# Mutating a nanobody against a bacterial histidine kinase

The target was a histidine kinase from Betaproteobacteria, possibly just one domain of it. The site spanned loops and helices, with exposed hydrophobic side chains lying among charged ones.

Target sequence: MLVAGIMKRSVITINPLATVREALMMMKERGVKSLVVEKRHSGDAYGLIAYRDVARAVIADDGDIDLLNVYDIAQKPALQVSQHLEVRYLARLMIQYAVKSVLVIDNNDLQGFVSDTDVVGSLIERAAKET

Starting nanobody: EVQLVESGGGLVQPGGSLTLSCAASGSSISNYNLAWYRQAPGKKRELVAGIDPDGDEYYMDSVKGRFTISRDNAKNSVYLQMNSLRAEDTAVYYCAAVNPLRGYYKYWGQGTLVTVSS

Every structure and change in binding here was a prediction, not a measurement. Numbering runs sequentially along each chain rather than following an antibody scheme. Target residues are labelled as such, and all others are the binder's.

Initially, CDR2 faced target Arg40 and Lys76, with Tyr58 also reaching a hydrophobic patch. Asn33 in CDR1 met target Tyr71 and Asp72, while CDR3 contributed Tyr104 and Lys106. Framework residues Tyr37, Leu47 and Trp108 together covered target Leu17, Leu67 and Asn69. Each variant was built from, and compared with, the best design so far: the incumbent.

## 1. Leu34 and Tyr104

Lysine in place of Leu34, with methionine in place of Tyr104, was computed to be unfavorable. Leu34 had only grazed target Tyr71, but Tyr104 had hydrogen-bonded to target Arg56 and lain against target Ala57, Asp61, Leu68 and Ile73. No reliable pose emerged. Losing the ring could have hurt, as could putting a charge at a normally buried position.

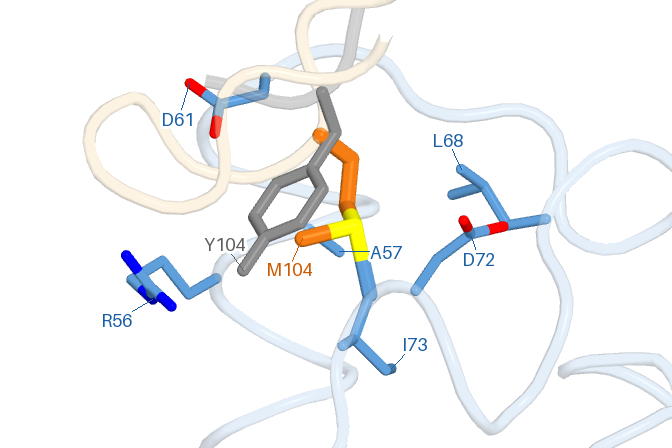
Methionine (orange) in place of Tyr104 (gray), with target residues including Arg56, Asp61 and Leu68 in blue. Here and below, any dashes link polar atoms that lie close in one sampled model; the text counts only contacts that most of the models share.

## 2. Leu34 and Tyr58

Valine in place of Leu34 and phenylalanine in place of Tyr58 were computed to be strongly unfavorable. Tyr58 had rested against target Pro16, Leu17, Arg40 and Tyr71 and hydrogen-bonded to target Lys76. Phenylalanine lacks the hydroxyl for that bond, a plausible cost, although the pose was uncertain and valine may have contributed.

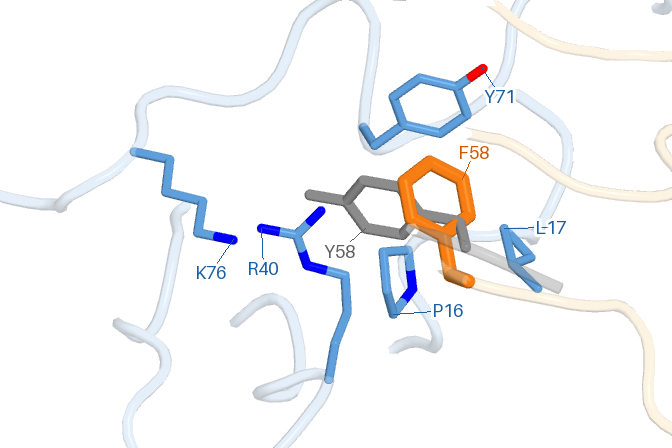
Phenylalanine in place of Tyr58, near target Leu17, Tyr71 and Lys76.

## 3. Asn33 and Tyr104

A variant with glycine in place of Asn33 and histidine in place of Tyr104 was computed to be unfavorable. Asn33 had touched target Tyr71 and hydrogen-bonded to target Asp72. Glycine has no side chain to offer them, and histidine is smaller and more polar than tyrosine. Without a dependable pose, both explanations remained guesses.

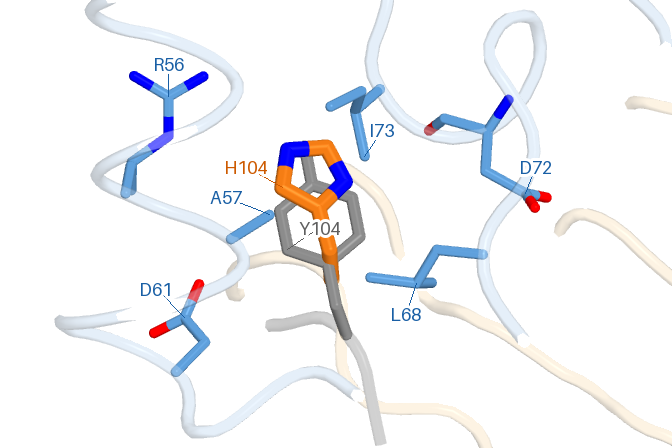
Histidine in place of Tyr104, beside target Arg56, Asp61 and Ile73.

## 4. Gly50 and Tyr104

Asparagine in place of Gly50, plus glutamate in place of Tyr104, was computed to be highly unfavorable. The binder could not be placed reliably. Glutamate may have been repelled by target Asp61, while asparagine may have crowded target Tyr71, which Gly50 had just brushed.

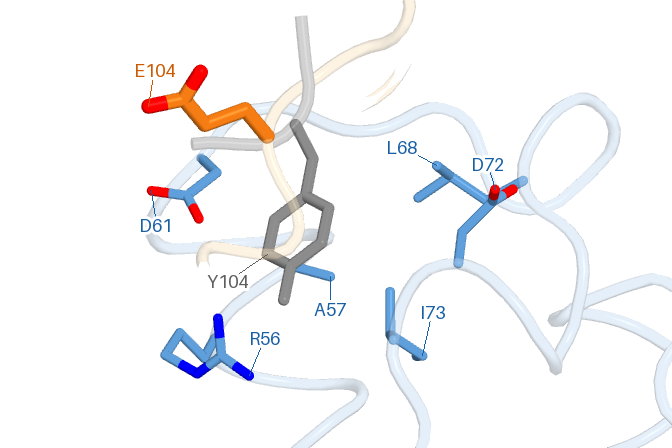
Glutamate in place of Tyr104, with target Arg56, Asp61 and Asp72.

## 5. Ala35, Glu57 and Val98

Isoleucine in place of Ala35, aspartate in place of Glu57 and isoleucine in place of Val98 were together computed to be very unfavorable. Ala35 and Val98 had skimmed target Tyr71 and Asp72, respectively. Glu57 had bonded to target Arg40 through its backbone, which aspartate could also do. That made the added branched bulk a suspect, though no trustworthy pose confirmed it.

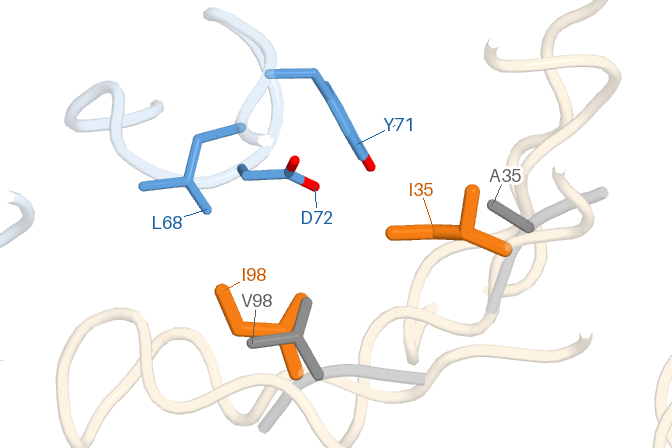
Isoleucines in place of Val98 and Ala35, near target Leu68, Tyr71 and Asp72.

## 6. Gly50 and Lys106

Putting lysine in place of Gly50 and arginine in place of Lys106 was computed to be strongly unfavorable. Lys106 had formed a salt bridge with target Asp72 and a hydrogen bond to the backbone of target Leu67. Arginine preserves the charge, so a long side chain beside target Tyr71 seemed the likelier problem, but the new contacts were unresolved.

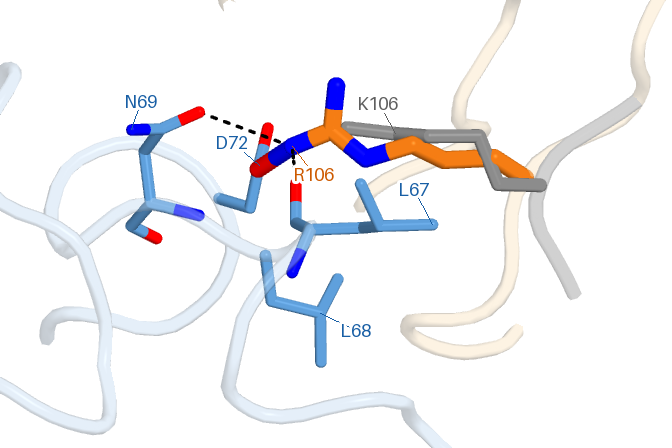
Arginine in place of Lys106, alongside target Leu67, Leu68 and Asp72.

## 7. Ile51, Glu57 and Tyr58

Proline in place of Ile51, tyrosine in place of Glu57 and arginine in place of Tyr58 were computed to be unfavorable by a wide margin. No convincing pose resulted. Ile51 had scarcely reached target Tyr71, but proline could have distorted its strand. Arginine would also have brought positive charge toward target Arg40 and Lys76.

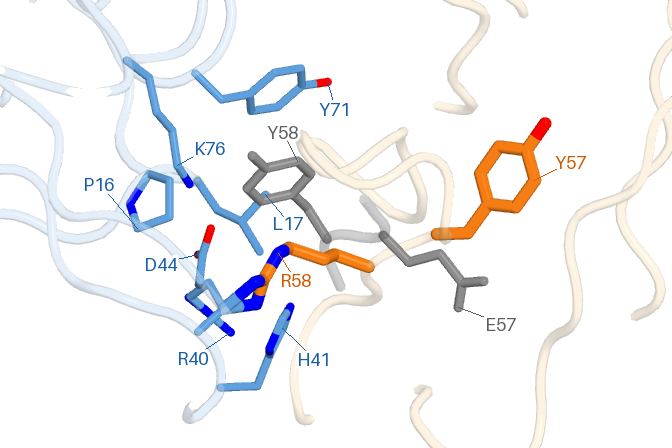
Arginine in place of Tyr58 and tyrosine in place of Glu57, near target Arg40, Tyr71 and Lys76.

## 8. Pro53 and Leu101

Alanine in place of Pro53, with tyrosine in place of Leu101, was computed to be favorable, and this variant became the incumbent. Neither position held a steady target contact before or after. Elsewhere, Lys106 gained packing against target Leu68 but lost its bond to target Leu67, and Asn33 stopped packing against target Tyr71. These shifts did not clearly explain the gain.

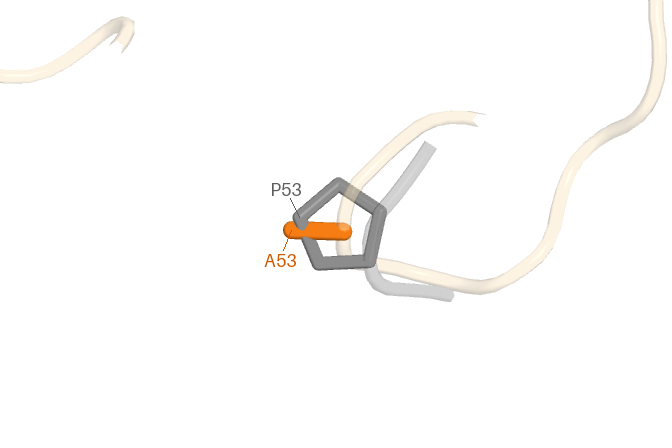
Alanine in place of Pro53, with no target residue close enough to draw.

## 9. Tyr59 and Val98

Proline in place of Tyr59 and leucine in place of Val98 were computed to be favorable, and both were carried forward. Position 59 stayed marginal to target Leu17, whereas leucine settled against target Asp72, which valine had hardly reached. Met60 took over from Leu47 against target Leu17, Tyr104 gained a backbone hydrogen bond to target Asp61, and Lys106 recovered its bond to target Leu67. Leucine's longer reach may have helped, although it was not tested alone.

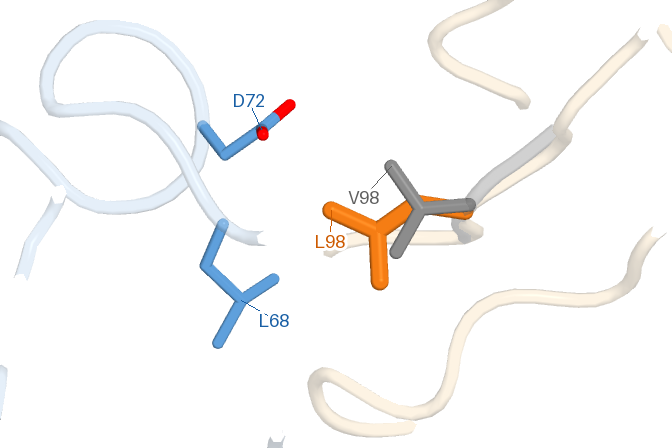
Leucine in place of Val98, beside target Leu68 and Asp72.

## 10. Asn33 and Tyr58

Aspartate in place of Asn33, combined with threonine in place of Tyr58, was computed to be highly unfavorable. The pose was uncertain. Aspartate would have set a negative charge beside target Asp72, formerly a hydrogen-bond partner, and threonine was probably too short to span the tyrosine's patch.

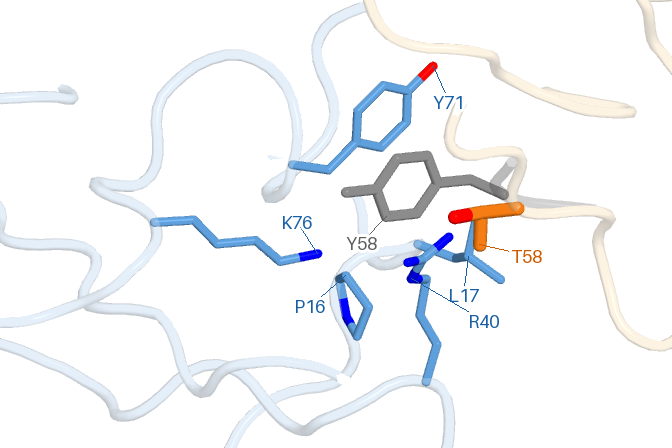
Threonine in place of Tyr58, overlaid on the incumbent's pose near target Leu17, Tyr71 and Lys76.

## 11. Asn33 and Glu57

With valine in place of Asn33 and arginine in place of Glu57, the outcome was computed to be very unfavorable. Valine's side chain cannot hydrogen-bond to target Asp72, and arginine reversed the charge near target Arg40. Either might explain why no dependable pose was found.

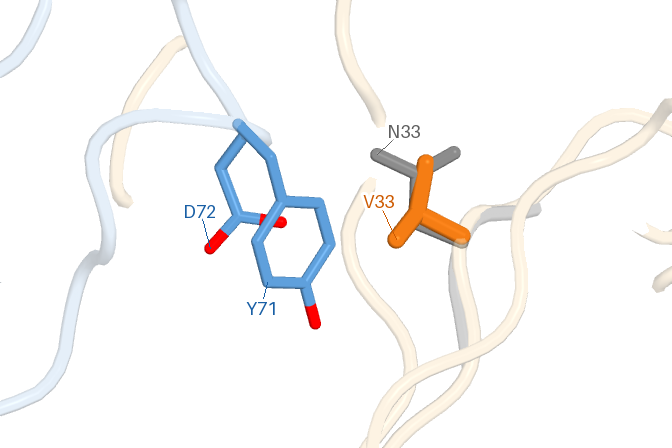
Valine in place of Asn33, overlaid on the incumbent's pose beside target Tyr71 and Asp72.

## 12. Glu57 and Pro59

Proline in place of Glu57, with tyrosine back in place of Pro59, was computed to be unfavorable. The backbone bond from position 57 to target Arg40 survived, and position 59 still only brushed target Leu17. Tyr104 lost its backbone bond to target Asp61, but contacts at the mutated positions offered no explanation.

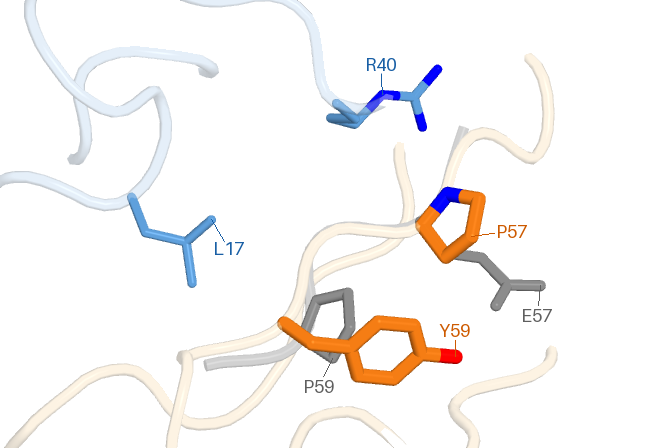
Proline in place of Glu57 and tyrosine in place of Pro59, with target Leu17 and Arg40.

## 13. Asp56 and Tyr58

Histidine in place of Asp56 and tryptophan in place of Tyr58 were computed to be strongly unfavorable. Despite lying near the like-charged target Asp44, Asp56 had formed salt bridges with target Arg40 and Lys76. Histidine would have forfeited those, and tryptophan may have been too large for the patch. The new arrangement could not be established.

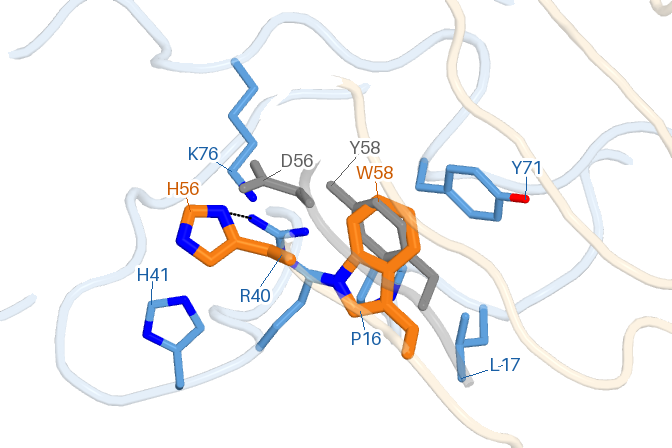
Tryptophan in place of Tyr58 and histidine in place of Asp56, near target Arg40, Tyr71 and Lys76.

## 14. Asp56 and Lys106

The combination of glutamate in place of Asp56 and tryptophan in place of Lys106 was computed to be unfavorable. Glutamate kept the charge yet lost the salt bridges, merely grazing target Arg40 and His41, which suggested that length mattered. Tryptophan retained the bond to the backbone of target Leu67 but lost lysine's contacts with target Leu68 and Asp72. Hydrogen bonds from Tyr37 to target Asn69 and from Tyr104 to target Asp61 also disappeared.

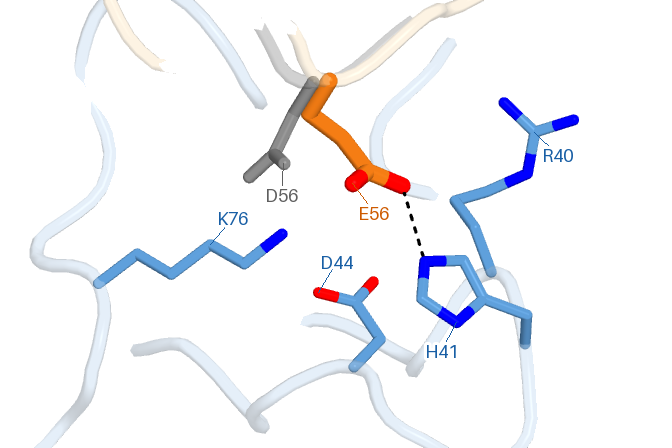
Glutamate in place of Asp56, among target Arg40, His41, Asp44 and Lys76.

## 15. Gly50 and Tyr104

Serine in place of Gly50, plus phenylalanine in place of Tyr104, was computed to be highly unfavorable. Serine gained packing and a hydrogen bond with target Tyr71. Phenylalanine picked up target Arg56 and Asp72, but lost target Leu68 and the backbone bond to target Asp61. These exchanges did not readily account for so large a setback, a reminder that new contacts need not improve a design.

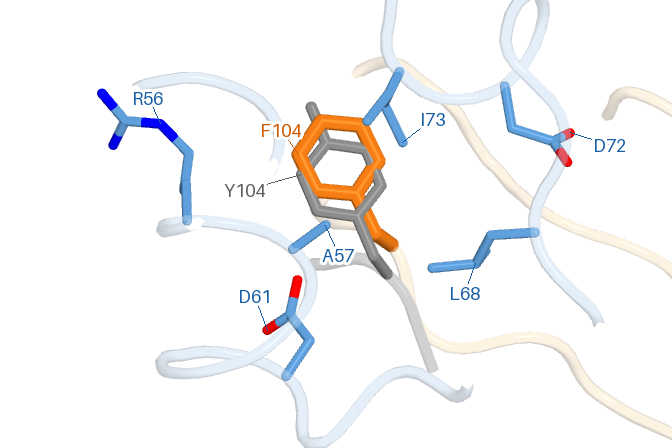
Phenylalanine in place of Tyr104, with target Arg56, Asp61, Leu68 and Asp72.

## 16. Tyr58 and Pro59

A variant carrying lysine in place of Tyr58 and tyrosine in place of Pro59 was computed to be very unfavorable. It had no reliable pose. Earlier designs had held a pose with Tyr59, so suspicion fell on lysine, which replaced a broad ring with a positive charge near target Arg40 and Lys76.

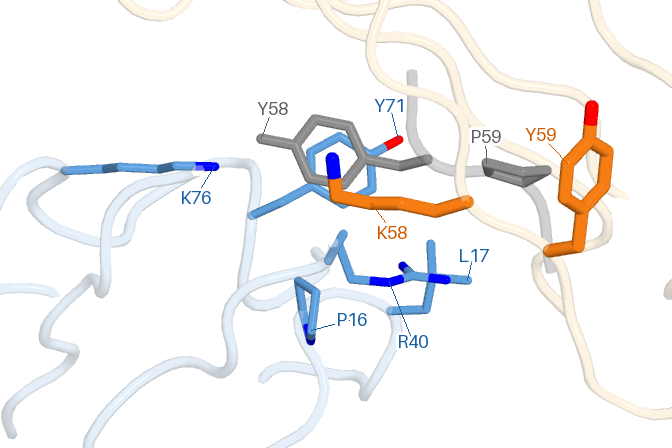
Lysine in place of Tyr58 and tyrosine in place of Pro59, near target Leu17, Arg40 and Lys76.

## 17. Leu34, Tyr58 and Leu98

Tyrosine in place of both Leu34 and Leu98, with histidine in place of Tyr58, was computed to be strongly unfavorable. Histidine may have fallen short of target Lys76, while the new tyrosines could have crowded the binder's core and the contact with target Asp72. The pose was too uncertain to tell.

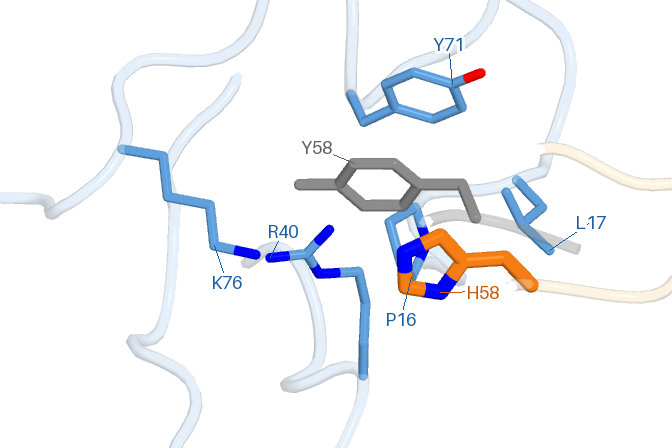
Histidine in place of Tyr58, beside target Pro16, Tyr71 and Lys76.

## 18. Tyr101, Tyr105 and Lys106

Leucine back in place of Tyr101, lysine in place of Tyr105 and phenylalanine in place of Lys106 were computed to be favorable, giving a new incumbent. Position 101 still had no steady contact, and position 105 lost its faint touch on target Asp61. Phenylalanine gave up lysine's salt bridge and hydrogen bond but lay against target Leu67 and Leu68. Leu98 also reached target Leu68, while Tyr104 lost its backbone bond. Better coverage of the target's leucines plausibly outweighed the polar losses, though no mutation was isolated.

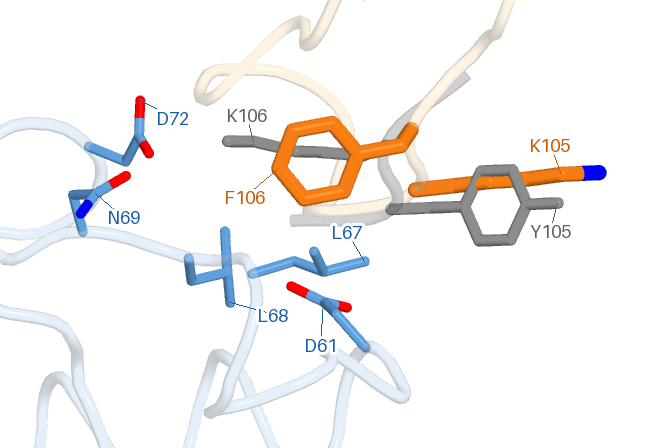
Phenylalanine in place of Lys106 and lysine in place of Tyr105, near target Asp61, Leu67, Leu68 and Asp72.

## What the target wanted

Variant 18 was the best overall, with predicted binding far more favorable than the starting design's. It differed from the start at Ala53, Pro59, Leu98, Lys105 and Phe106, and its interface was modelled with confidence.

Final nanobody: EVQLVESGGGLVQPGGSLTLSCAASGSSISNYNLAWYRQAPGKKRELVAGIDADGDEYPMDSVKGRFTISRDNAKNSVYLQMNSLRAEDTAVYYCAALNPLRGYKFYWGQGTLVTVSS

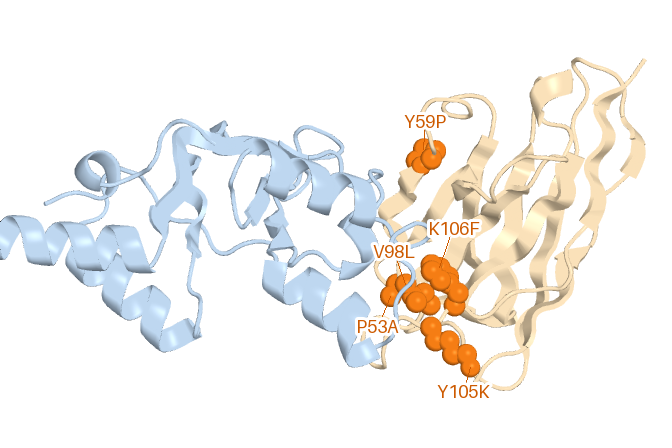
The final complex, with the target pale blue, the binder pale orange and side chains that differ from the start as orange spheres.

The predictions favored hydrophobic cover for target Leu67 and Leu68, supplied by Leu98, Tyr104 and Phe106 with framework Tyr37 and Trp108. In CDR2, they favored a short acid at position 56 for target Arg40 and Lys76, and tyrosine at 58, offering a ring for packing and a hydroxyl for hydrogen bonding. Asn33 provided a neutral partner for target Asp72, the backbone of Glu57 met target Arg40, and Met60 covered target Leu17.

They argued against replacing Tyr58 or Tyr104, even with other aromatics, against changing Asn33, Asp56 or Glu57, and against adding a side chain at Gly50. Because mutations always came in groups, those cautions were inferences from recurring patterns. The computed gains came from keeping these residues and adjusting the positions around them.